The target is a MaoC family dehydratase.

Target sequence: MFEAKEQVGANPDGVTTPAASGSHAETGGFYLDDLWVGQRFRSGSVTIDAAGIKAFAAAYDPQPFHLDDAAARGTLFGGLSASGWHTAALTMRLIVDGGLPIAGGVIGASGELAWPRPTRPGDVLTVDTEVLSITPSRSRPERGTATMRSETRNQNGEPVQIFTMNLIIPRRPVPAA

Starting minibinder sequence: KKTFEELIAEYVDEAEKAYAKAKTKEEKEAVKKALRKKYPNFPDSYLESLEDLVEDPEKLKEYRELQKEFDEVNNQ

Modelled complex:
């Protein structure tokens, strides 16, 4: 079961919560003009549990190793693990909840996913995103593209998902003449 | 109310001026602390990202080249 926590004020881990990060949410997010190569963003966190893992799998990826711990122990997973697609969904939730606050929303043209490590019951996930490249469009000057690398990490700092996204990002609107 | 683009540009300009005057490791650390105080509403991760930008000459050069490219697109 996904468990969302409301936090008022400081986060003891130093991680910005999605609900309370201040002025960035109020400004409508970052336009292409607000980015630079090497810029980093950090999400809040979410804890995943066995009930949530099984519920997602029952709906979307009903393989035995995502549904039953005993069944999973005989597989490459070695124990109950979340579907990779469940980890991806949680990653997008953390991104939307303030982890990657792009003006107009996170709109992907393409992307690549890797799952270097299983996501386990009890894991606490955070997403760190780095801007790898920025390309203003000369033919469409109201927007451009950026490549972002989002790493979803567990409580030990180990990546459970790497998501490289090619995003379409608006330029700041020019006031009408 | 200033845009993020304007705030970033102000930060970078101020940092460049201050680091040009800072001769010792201690003076450079004082610059970093002073800049953190001027932007108390920036999240910590954003401040860390800005510090990385201004402390890396190659990233700073790339940032300035990108700003020139934005200006060139605006002039079309």
């Amino acid at each position: 079961m996904f468990e969302a926590k409301e936090q008022v004020g400081a986060n003891p881990d130093g991680v910005t919560t999605p609900a309370a990060s201040g002025s960035h949410a109020e400004t409508g997010g970052f336009y292409l003009d607000d980015l630079w190569v090497g810029q980093r963003f950090r999400s809040g966190s979410v804890t995943i549990d066995a009930a949530g893992i099984k519920a997602f799998a029952a709906a979307y990826d009903p393989q035995p190793f995502h549904l039953d711990d005993a069944a999973a122990r005989g597989t490459l997973f070695g124990g109950l693990s979340a579907s990779g697609w469940h980890t991806a969904a949680l990653t997008m939730r953390l991104i939307v909840d303030g982890g990657l606050p792009i003006a107009g929303g996170v709109i992907g043209a393409s992307g690549e996913l890797a799952w270097p490590r299983p996501t386990r019951p009890g894991d606490v996930l955070t997403v760190d995103t780095e801007v790898l490249s920025i390309t203003p469009s000369r033919s469409r000057p109201e927007r451009g593209t950026a490549t972002m690398r989002s790493e979803t990490r567990n409580q030990n700092g180990e990546p459970v998902q790497i998501f490289t996204m090619n995003l379409i990002i608006p330029r700041r609107p020019v006031p009408a003449a | 109310k200033k845009t993020f683009e304007e705030l970033i540009a102000e930060y970078v300009d101020e940092a460049e001026k201050a680091y040009a005057k800072a001769k010792t490791k201690e003076e450079k650390e004082a610059v970093k602390k002073a800049l953190r105080k001027k932007y108390p509403n920036f999240p910590d991760s954003y401040l860390e990202s800005l510090e990385d930008l201004v402390e890396d000459p190659e990233k700073l050069k790339e940032y300035r080249e990108l700003q020139k490219e934005f200006d060139e697109v605006n002039n079309q």

All structures and binding effects described here are computed, and none has been measured.

Trial 1. The starting design is the first template. In its helix 3, Y46 rests against the target's F30 and W36. What does Y46Q do?

Result: A large predicted gain, and Y46Q enters the template. Q46 touches the target's F30, Q39 and F41, and hydrogen bonds to Q39 and the R40 backbone. Binder S45 also gains contact with F41. The slimmer amide probably suits the polar groups of this target strand better than a bulky ring.

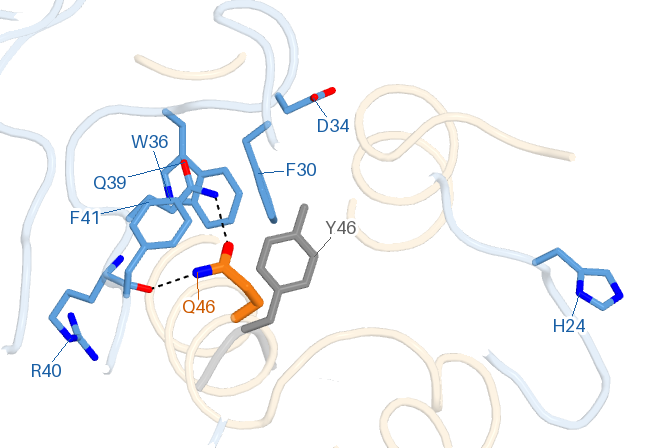
Y46Q, with the old side chain in gray, the new one in orange and target residues, including F30, W36, Q39 and R40, in blue. Throughout, dashed lines are the polar contacts of just the one model drawn; the description keeps to bonds found in a majority of the models.

Trial 2. Also in helix 3, binder E48 forms a salt bridge with target R42, while binder S49 touches the target's W36 and Q39 and hydrogen bonds to its R40 backbone. How do E48R and S49Q fare together?

Result: The pair is predicted to be very harmful and is dropped. R48 has no stable partner, and Q49 holds R40 but leaves W36 and Q39. The binder shifts, and its F4 and E5 lose contact with target D34. Placing a positive charge near R42 is a plausible cause, though either mutation could contribute.

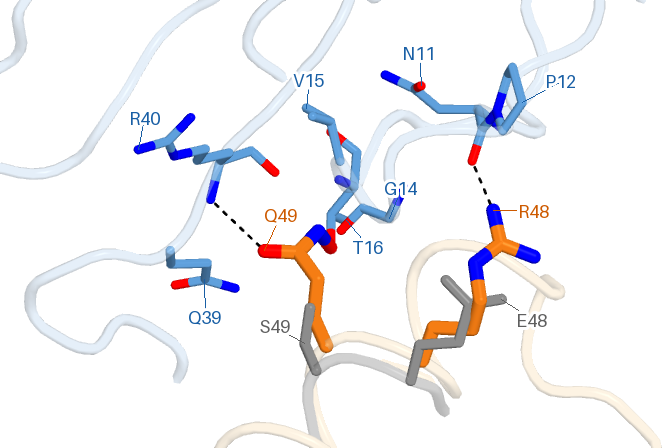
E48R and S49Q near target Q39 and R40, with the old binder superimposed on the new pose.

Trial 3. The binder's C-terminal Q76 only grazes target R138. Does Q76I matter?

Result: It is predicted to be harmless but no help, so the template stands. I76 makes no lasting contact, suggesting that this end lies outside the working interface.

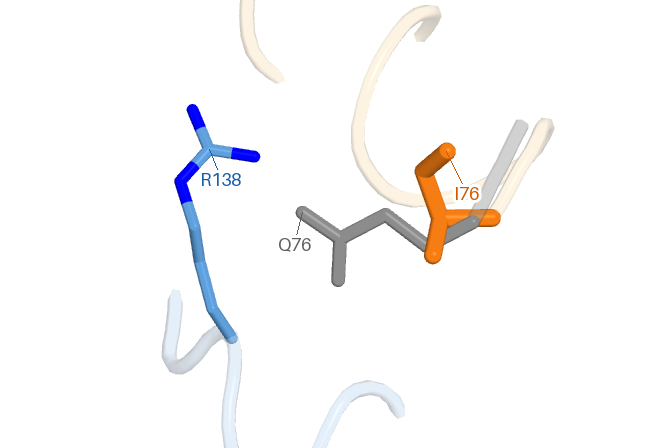
Q76I beside target R138.

Trial 4. In helix 1, binder E5 sits close to the target's acidic D33 and D34, touching the first and hydrogen bonding through its backbone to the second. It also forms a salt bridge with target R172. What follows from E5R?

Result: The predicted gain is large, and E5R is carried forward. R5 lies against both aspartates and keeps the backbone hydrogen bond. Elsewhere, binder S45 and F70 gain hydrogen bonds, while I8 and Q46 lose some packing. Relief of repulsion between acids likely outweighs the lost salt bridge.

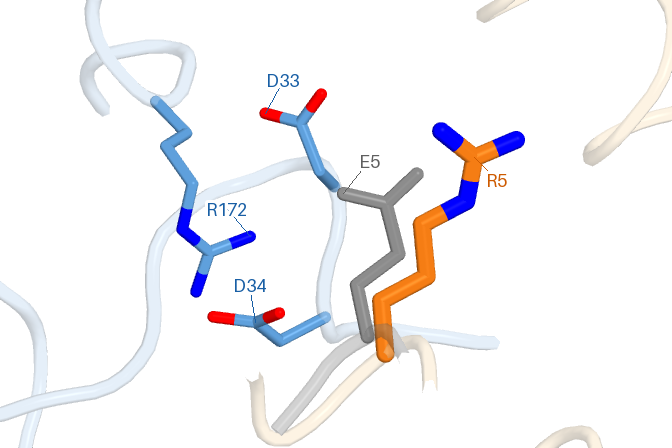
E5R with target D33, D34 and R172.

Trial 5. In helix 4, binder L66 lies against the target's I134 and P136. What is the effect of L66M?

Result: No real change is predicted, and L66 stays. M66 keeps only I134, which may be enough for a nonpolar side chain here.

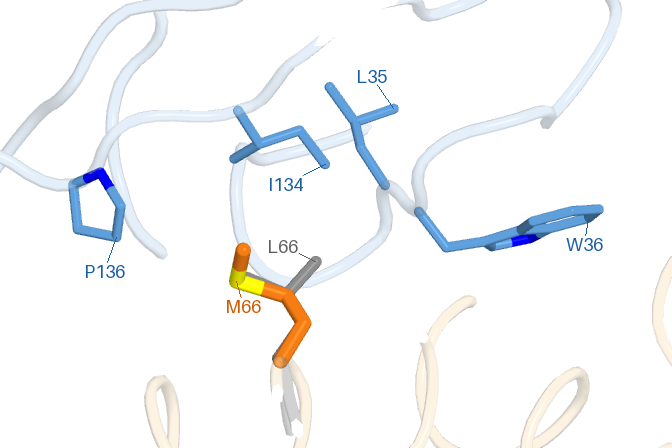
L66M with target L35, W36, I134 and P136.

Trial 6. In helix 1, binder F4 touches the target's P18, E26, G29, F30 and D34, and its backbone hydrogen bonds to E26. How does F4Y fare?

Result: The prediction is neutral, so the template is unchanged. Y4 adds hydrogen bonds to the target backbone at E26 and G28 but loses P18. Such bonds to a loop may only repay the cost of displacing water.

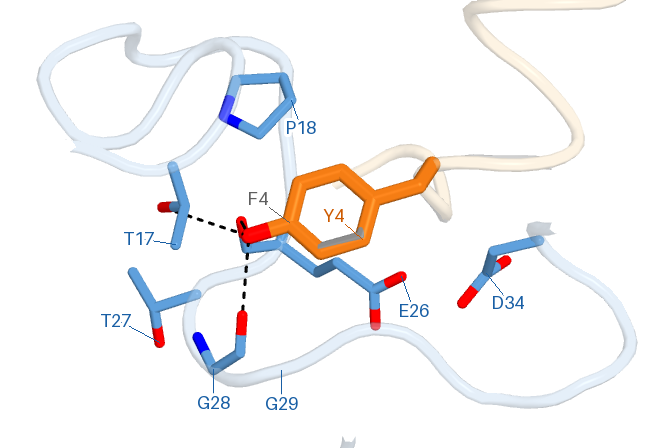
F4Y with target P18, E26, G28, G29 and D34.

Trial 7. Near the end of helix 4, binder N74 hydrogen bonds to target R171. What happens with N74S?

Result: N74S is predicted to be harmless, without benefit, and is not kept. Serine also bonds to R171, so either small polar residue seems to serve.

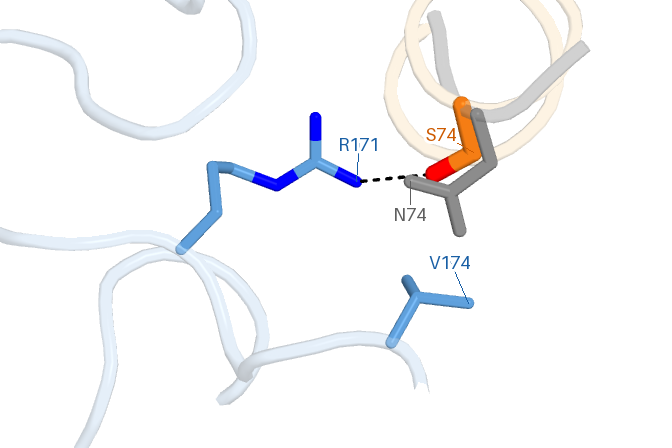
N74S with target R171 and V174.

Trial 8. Binder S49 sits against the target's W36, Q39 and R40, hydrogen bonding to the R40 backbone. What does S49Y bring?

Result: A predicted loss, so S49 remains. Y49 still touches R40 but gives up the hydrogen bond, W36 and Q39. The binder's N-terminus also loses contacts with target H24 and E26. The ring is probably too large for the space serine occupies.

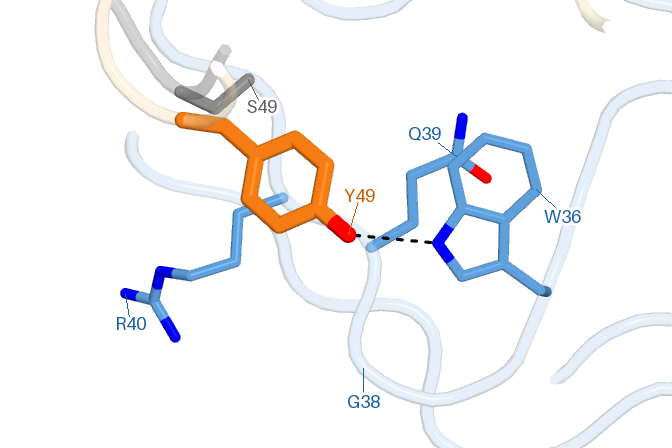
S49Y with target W36, Q39 and R40, the old binder overlaid on the new pose.

Trial 9. In the loop before helix 3, binder P43 touches target T16. Does P43S make a difference?

Result: Essentially none is predicted, and the template keeps proline. S43 has no persistent target contact, which suggests that touching T16 is worth little.

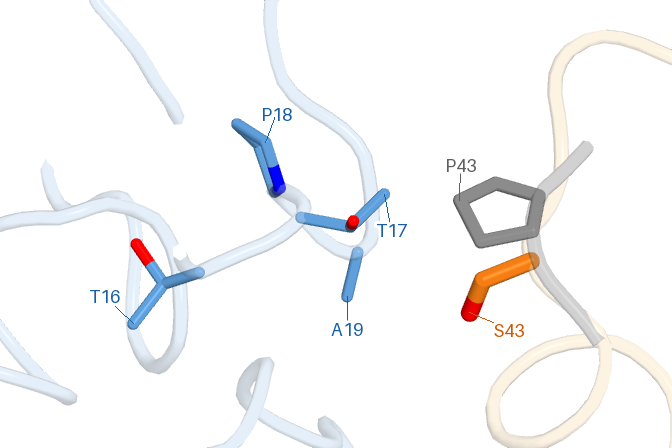
P43S beside target T16, T17, P18 and A19.

Trial 10. In helix 2, binder K38 just brushes target S21. What comes of K38A?

Result: Neither gain nor loss is predicted, and K38 stays. A38 only skims the target's A20 and S21, so the position appears peripheral.

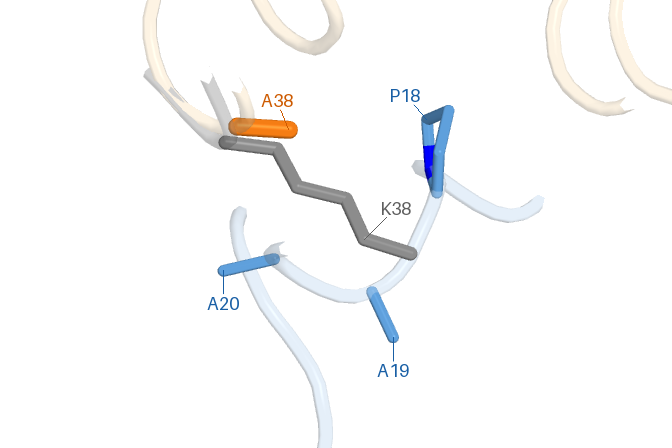
K38A near target P18, A19 and A20, with the old binder superimposed on the new pose.

Trial 11. In helix 4, binder F70 nestles among the target's L32, D33, P136 and R171, and its backbone hydrogen bonds to R171. How does F70L compare?

Result: The mutation is predicted to be harmless but adds nothing, and is set aside. L70 loses L32 and D33 while retaining P136, R171 and the hydrogen bond. Those retained contacts may be the ones that matter.

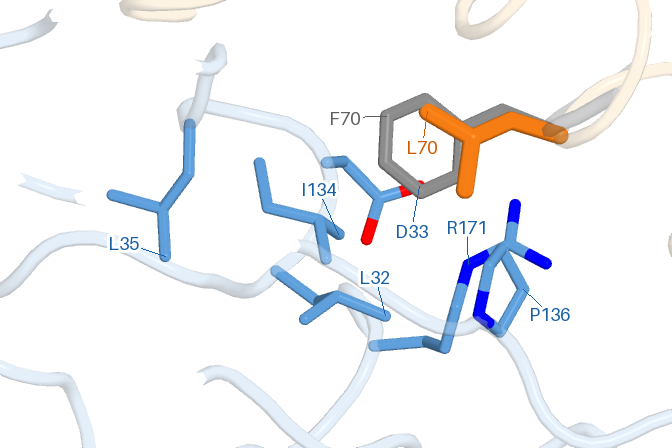
F70L with target L32, D33, P136 and R171.

Trial 12. Binder R5 lies against the target's D33 and D34, and binder N74 hydrogen bonds to target R171. What do R5I and N74D do together?

Result: They bring a large predicted loss, and neither is kept. The binder cannot be placed reliably on the target, so no contacts are available to explain it. Removing a positive charge beside the aspartates could be costly, but the two mutations cannot be separated.

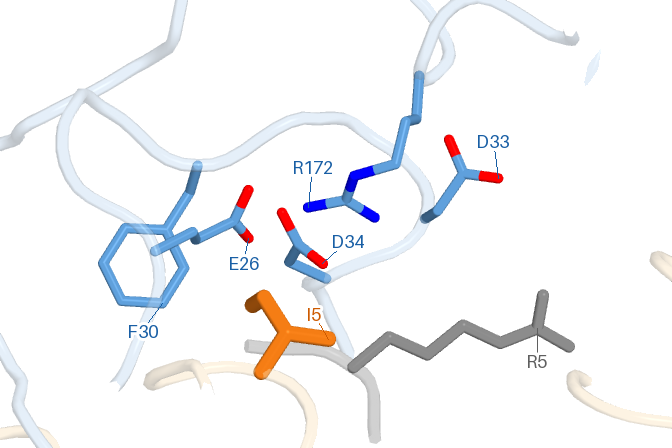
R5I near target D33, D34 and R172, with the variant overlaid on the template's pose.

Trial 13. Binder F4 touches the target's P18, E26, G29, F30 and D34, while binder V73, in helix 4, touches target P141. What is the effect of F4I with V73L?

Result: The pair is predicted to be helpful, and both join the template. I4 keeps only F30 and D34, while L73 trades P141 for the target's P136, R138 and R171. Binder Q46 regains target F30, and binder F70 loses its hydrogen bond. Leucine's longer reach may improve packing, although neither mutation can be credited alone.

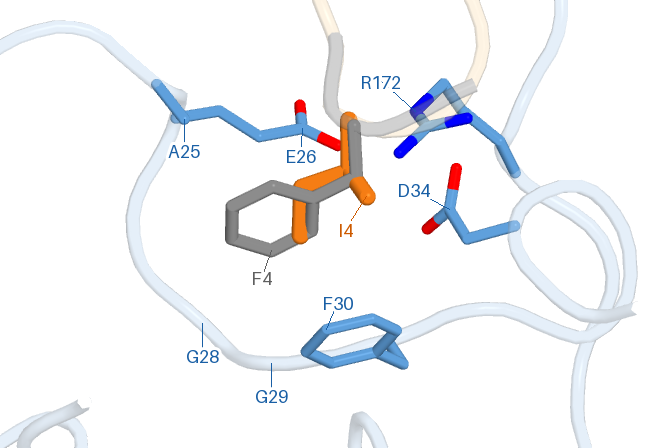
F4I with target E26, G29, F30 and D34.

Trial 14. In helix 3, binder S45 hydrogen bonds to the target backbone at R40 and R42 and touches F41 and R42. Binder L66 rests on target I134. How do S45E and L66Y fare?

Result: Together they are predicted to be harmful, and the template stands. E45 forms a salt bridge with R42 but loses the backbone bonds and approaches the target's acidic D128, while binder E48 loses its own bridge to R42. Y66 touches target I134 and P136 and bonds to the I134 backbone. The disruption around position 45 looks the likelier cause, but it is not tested alone.

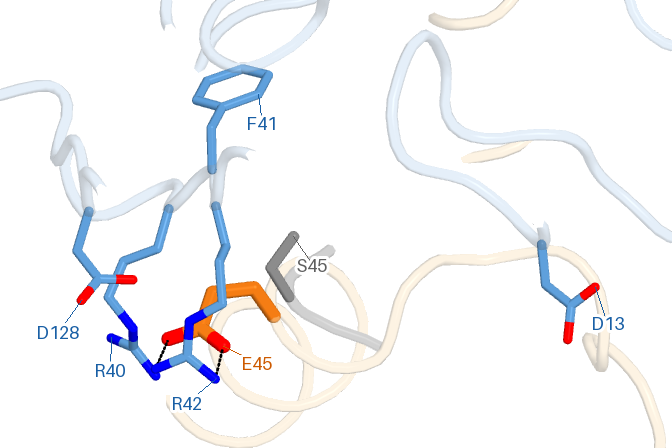
S45E with target R40, F41, R42 and D128.

Trial 15. The binder's N-terminal K1 touches the target's A25 and E26. Does K1Y change anything?

Result: Predicted binding is about the same, and K1 is retained. Y1 settles on no target residue, so these terminal contacts seem dispensable.

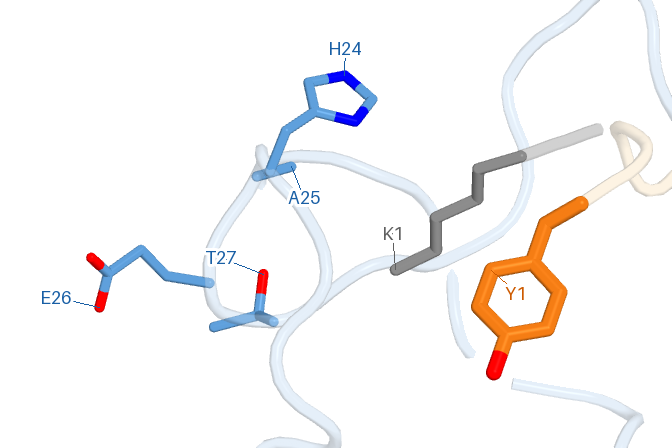
K1Y near target H24, A25, E26 and T27.

Trial 16. In helix 4, binder E69 leans on target P136. What does the charge reversal E69K do?

Result: It is predicted to be harmless, with no gain to carry forward. K69 also leans on P136, so the contact probably depends on the side chain's carbon stem more than its charge.

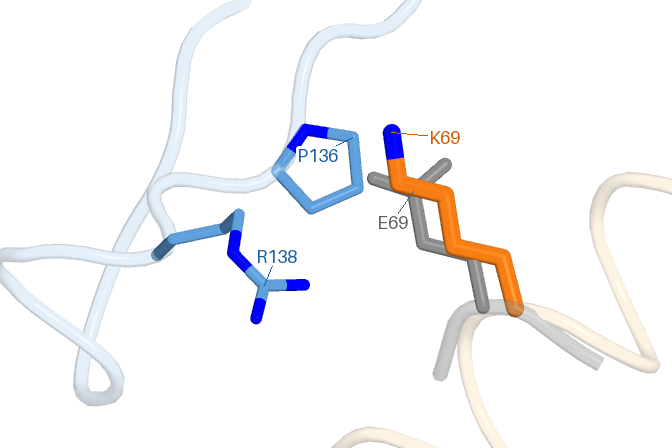
E69K with target P136 and R138.

Trial 17. Binder K1 touches target A25 and E26. Binder Q46 touches target F30 and Q39, hydrogen bonding to Q39 and the R40 backbone. What happens with K1H and Q46Y?

Result: A loss is predicted, and neither mutation is adopted. H1 has no stable contact. Y46 touches target F30, Q39 and F41 and still bonds to Q39, but both it and binder S45 lose their hydrogen bonds to the target backbone. Trials 1 and 15 point to Q46Y as the likely cause.

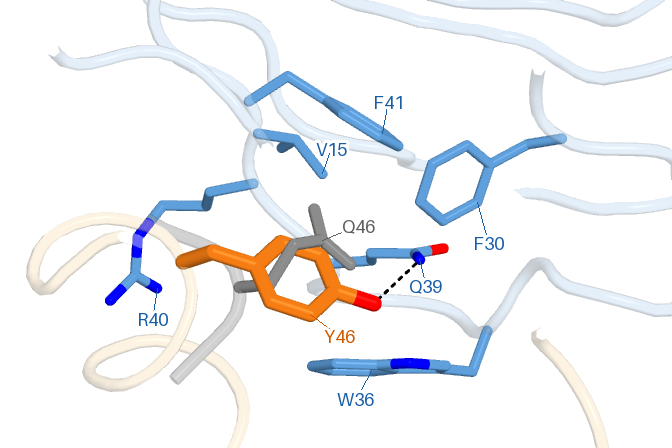
Q46Y with target F30, Q39, R40 and F41.

The best design overall is the template from trial 13. It carries F4I, E5R, Y46Q and V73L, has a confidently modelled interface and shows a large predicted gain over the start.

Final sequence: KKTIRELIAEYVDEAEKAYAKAKTKEEKEAVKKALRKKYPNFPDSQLESLEDLVEDPEKLKEYRELQKEFDELNNQ

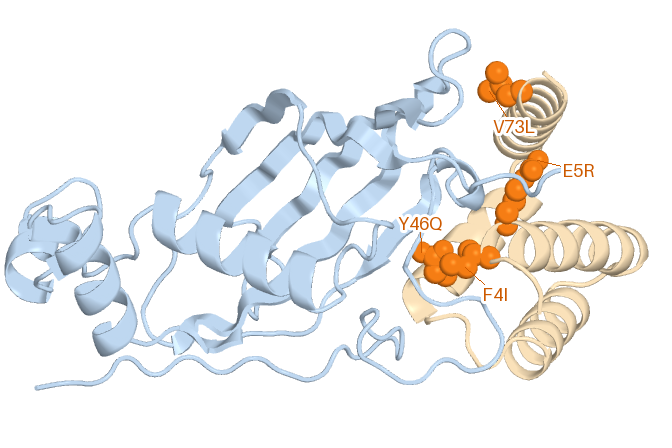
The final complex, with the target in pale blue, the binder in pale orange and the side chains that differ from the start as orange spheres.

The predictions favor compact polar side chains where binder helix 3 meets the target strand from Q39 to R42. Binder S45, Q46 and S49 all hydrogen bond to that strand's backbone, while the acidic E48 and D52 pair with target R42 and R40. Facing target D33 and D34, binder position 5 does much better with arginine than with glutamate.

Nonpolar packing supplies much of the rest. Binder I8, L50, L53 and Y63 surround target W36, although no trial varies them. Binder L66, F70 and L73 cover the target's I134, P136 and R171, with methionine tolerated at 66 and leucine at 70. I4, against target F30, is favored in combination with L73, and either asparagine or serine at 74 can bond to target R171. The binder's termini and positions 38, 43 and 69 appear tolerant of the mutations tried alone.

The predictions argue against tyrosine at binder positions 46 and 49. Less certainly, because the evidence comes from paired mutations, they also discourage glutamate at 45, arginine at 48, glutamine at 49, and isoleucine at 5 combined with aspartate at 74.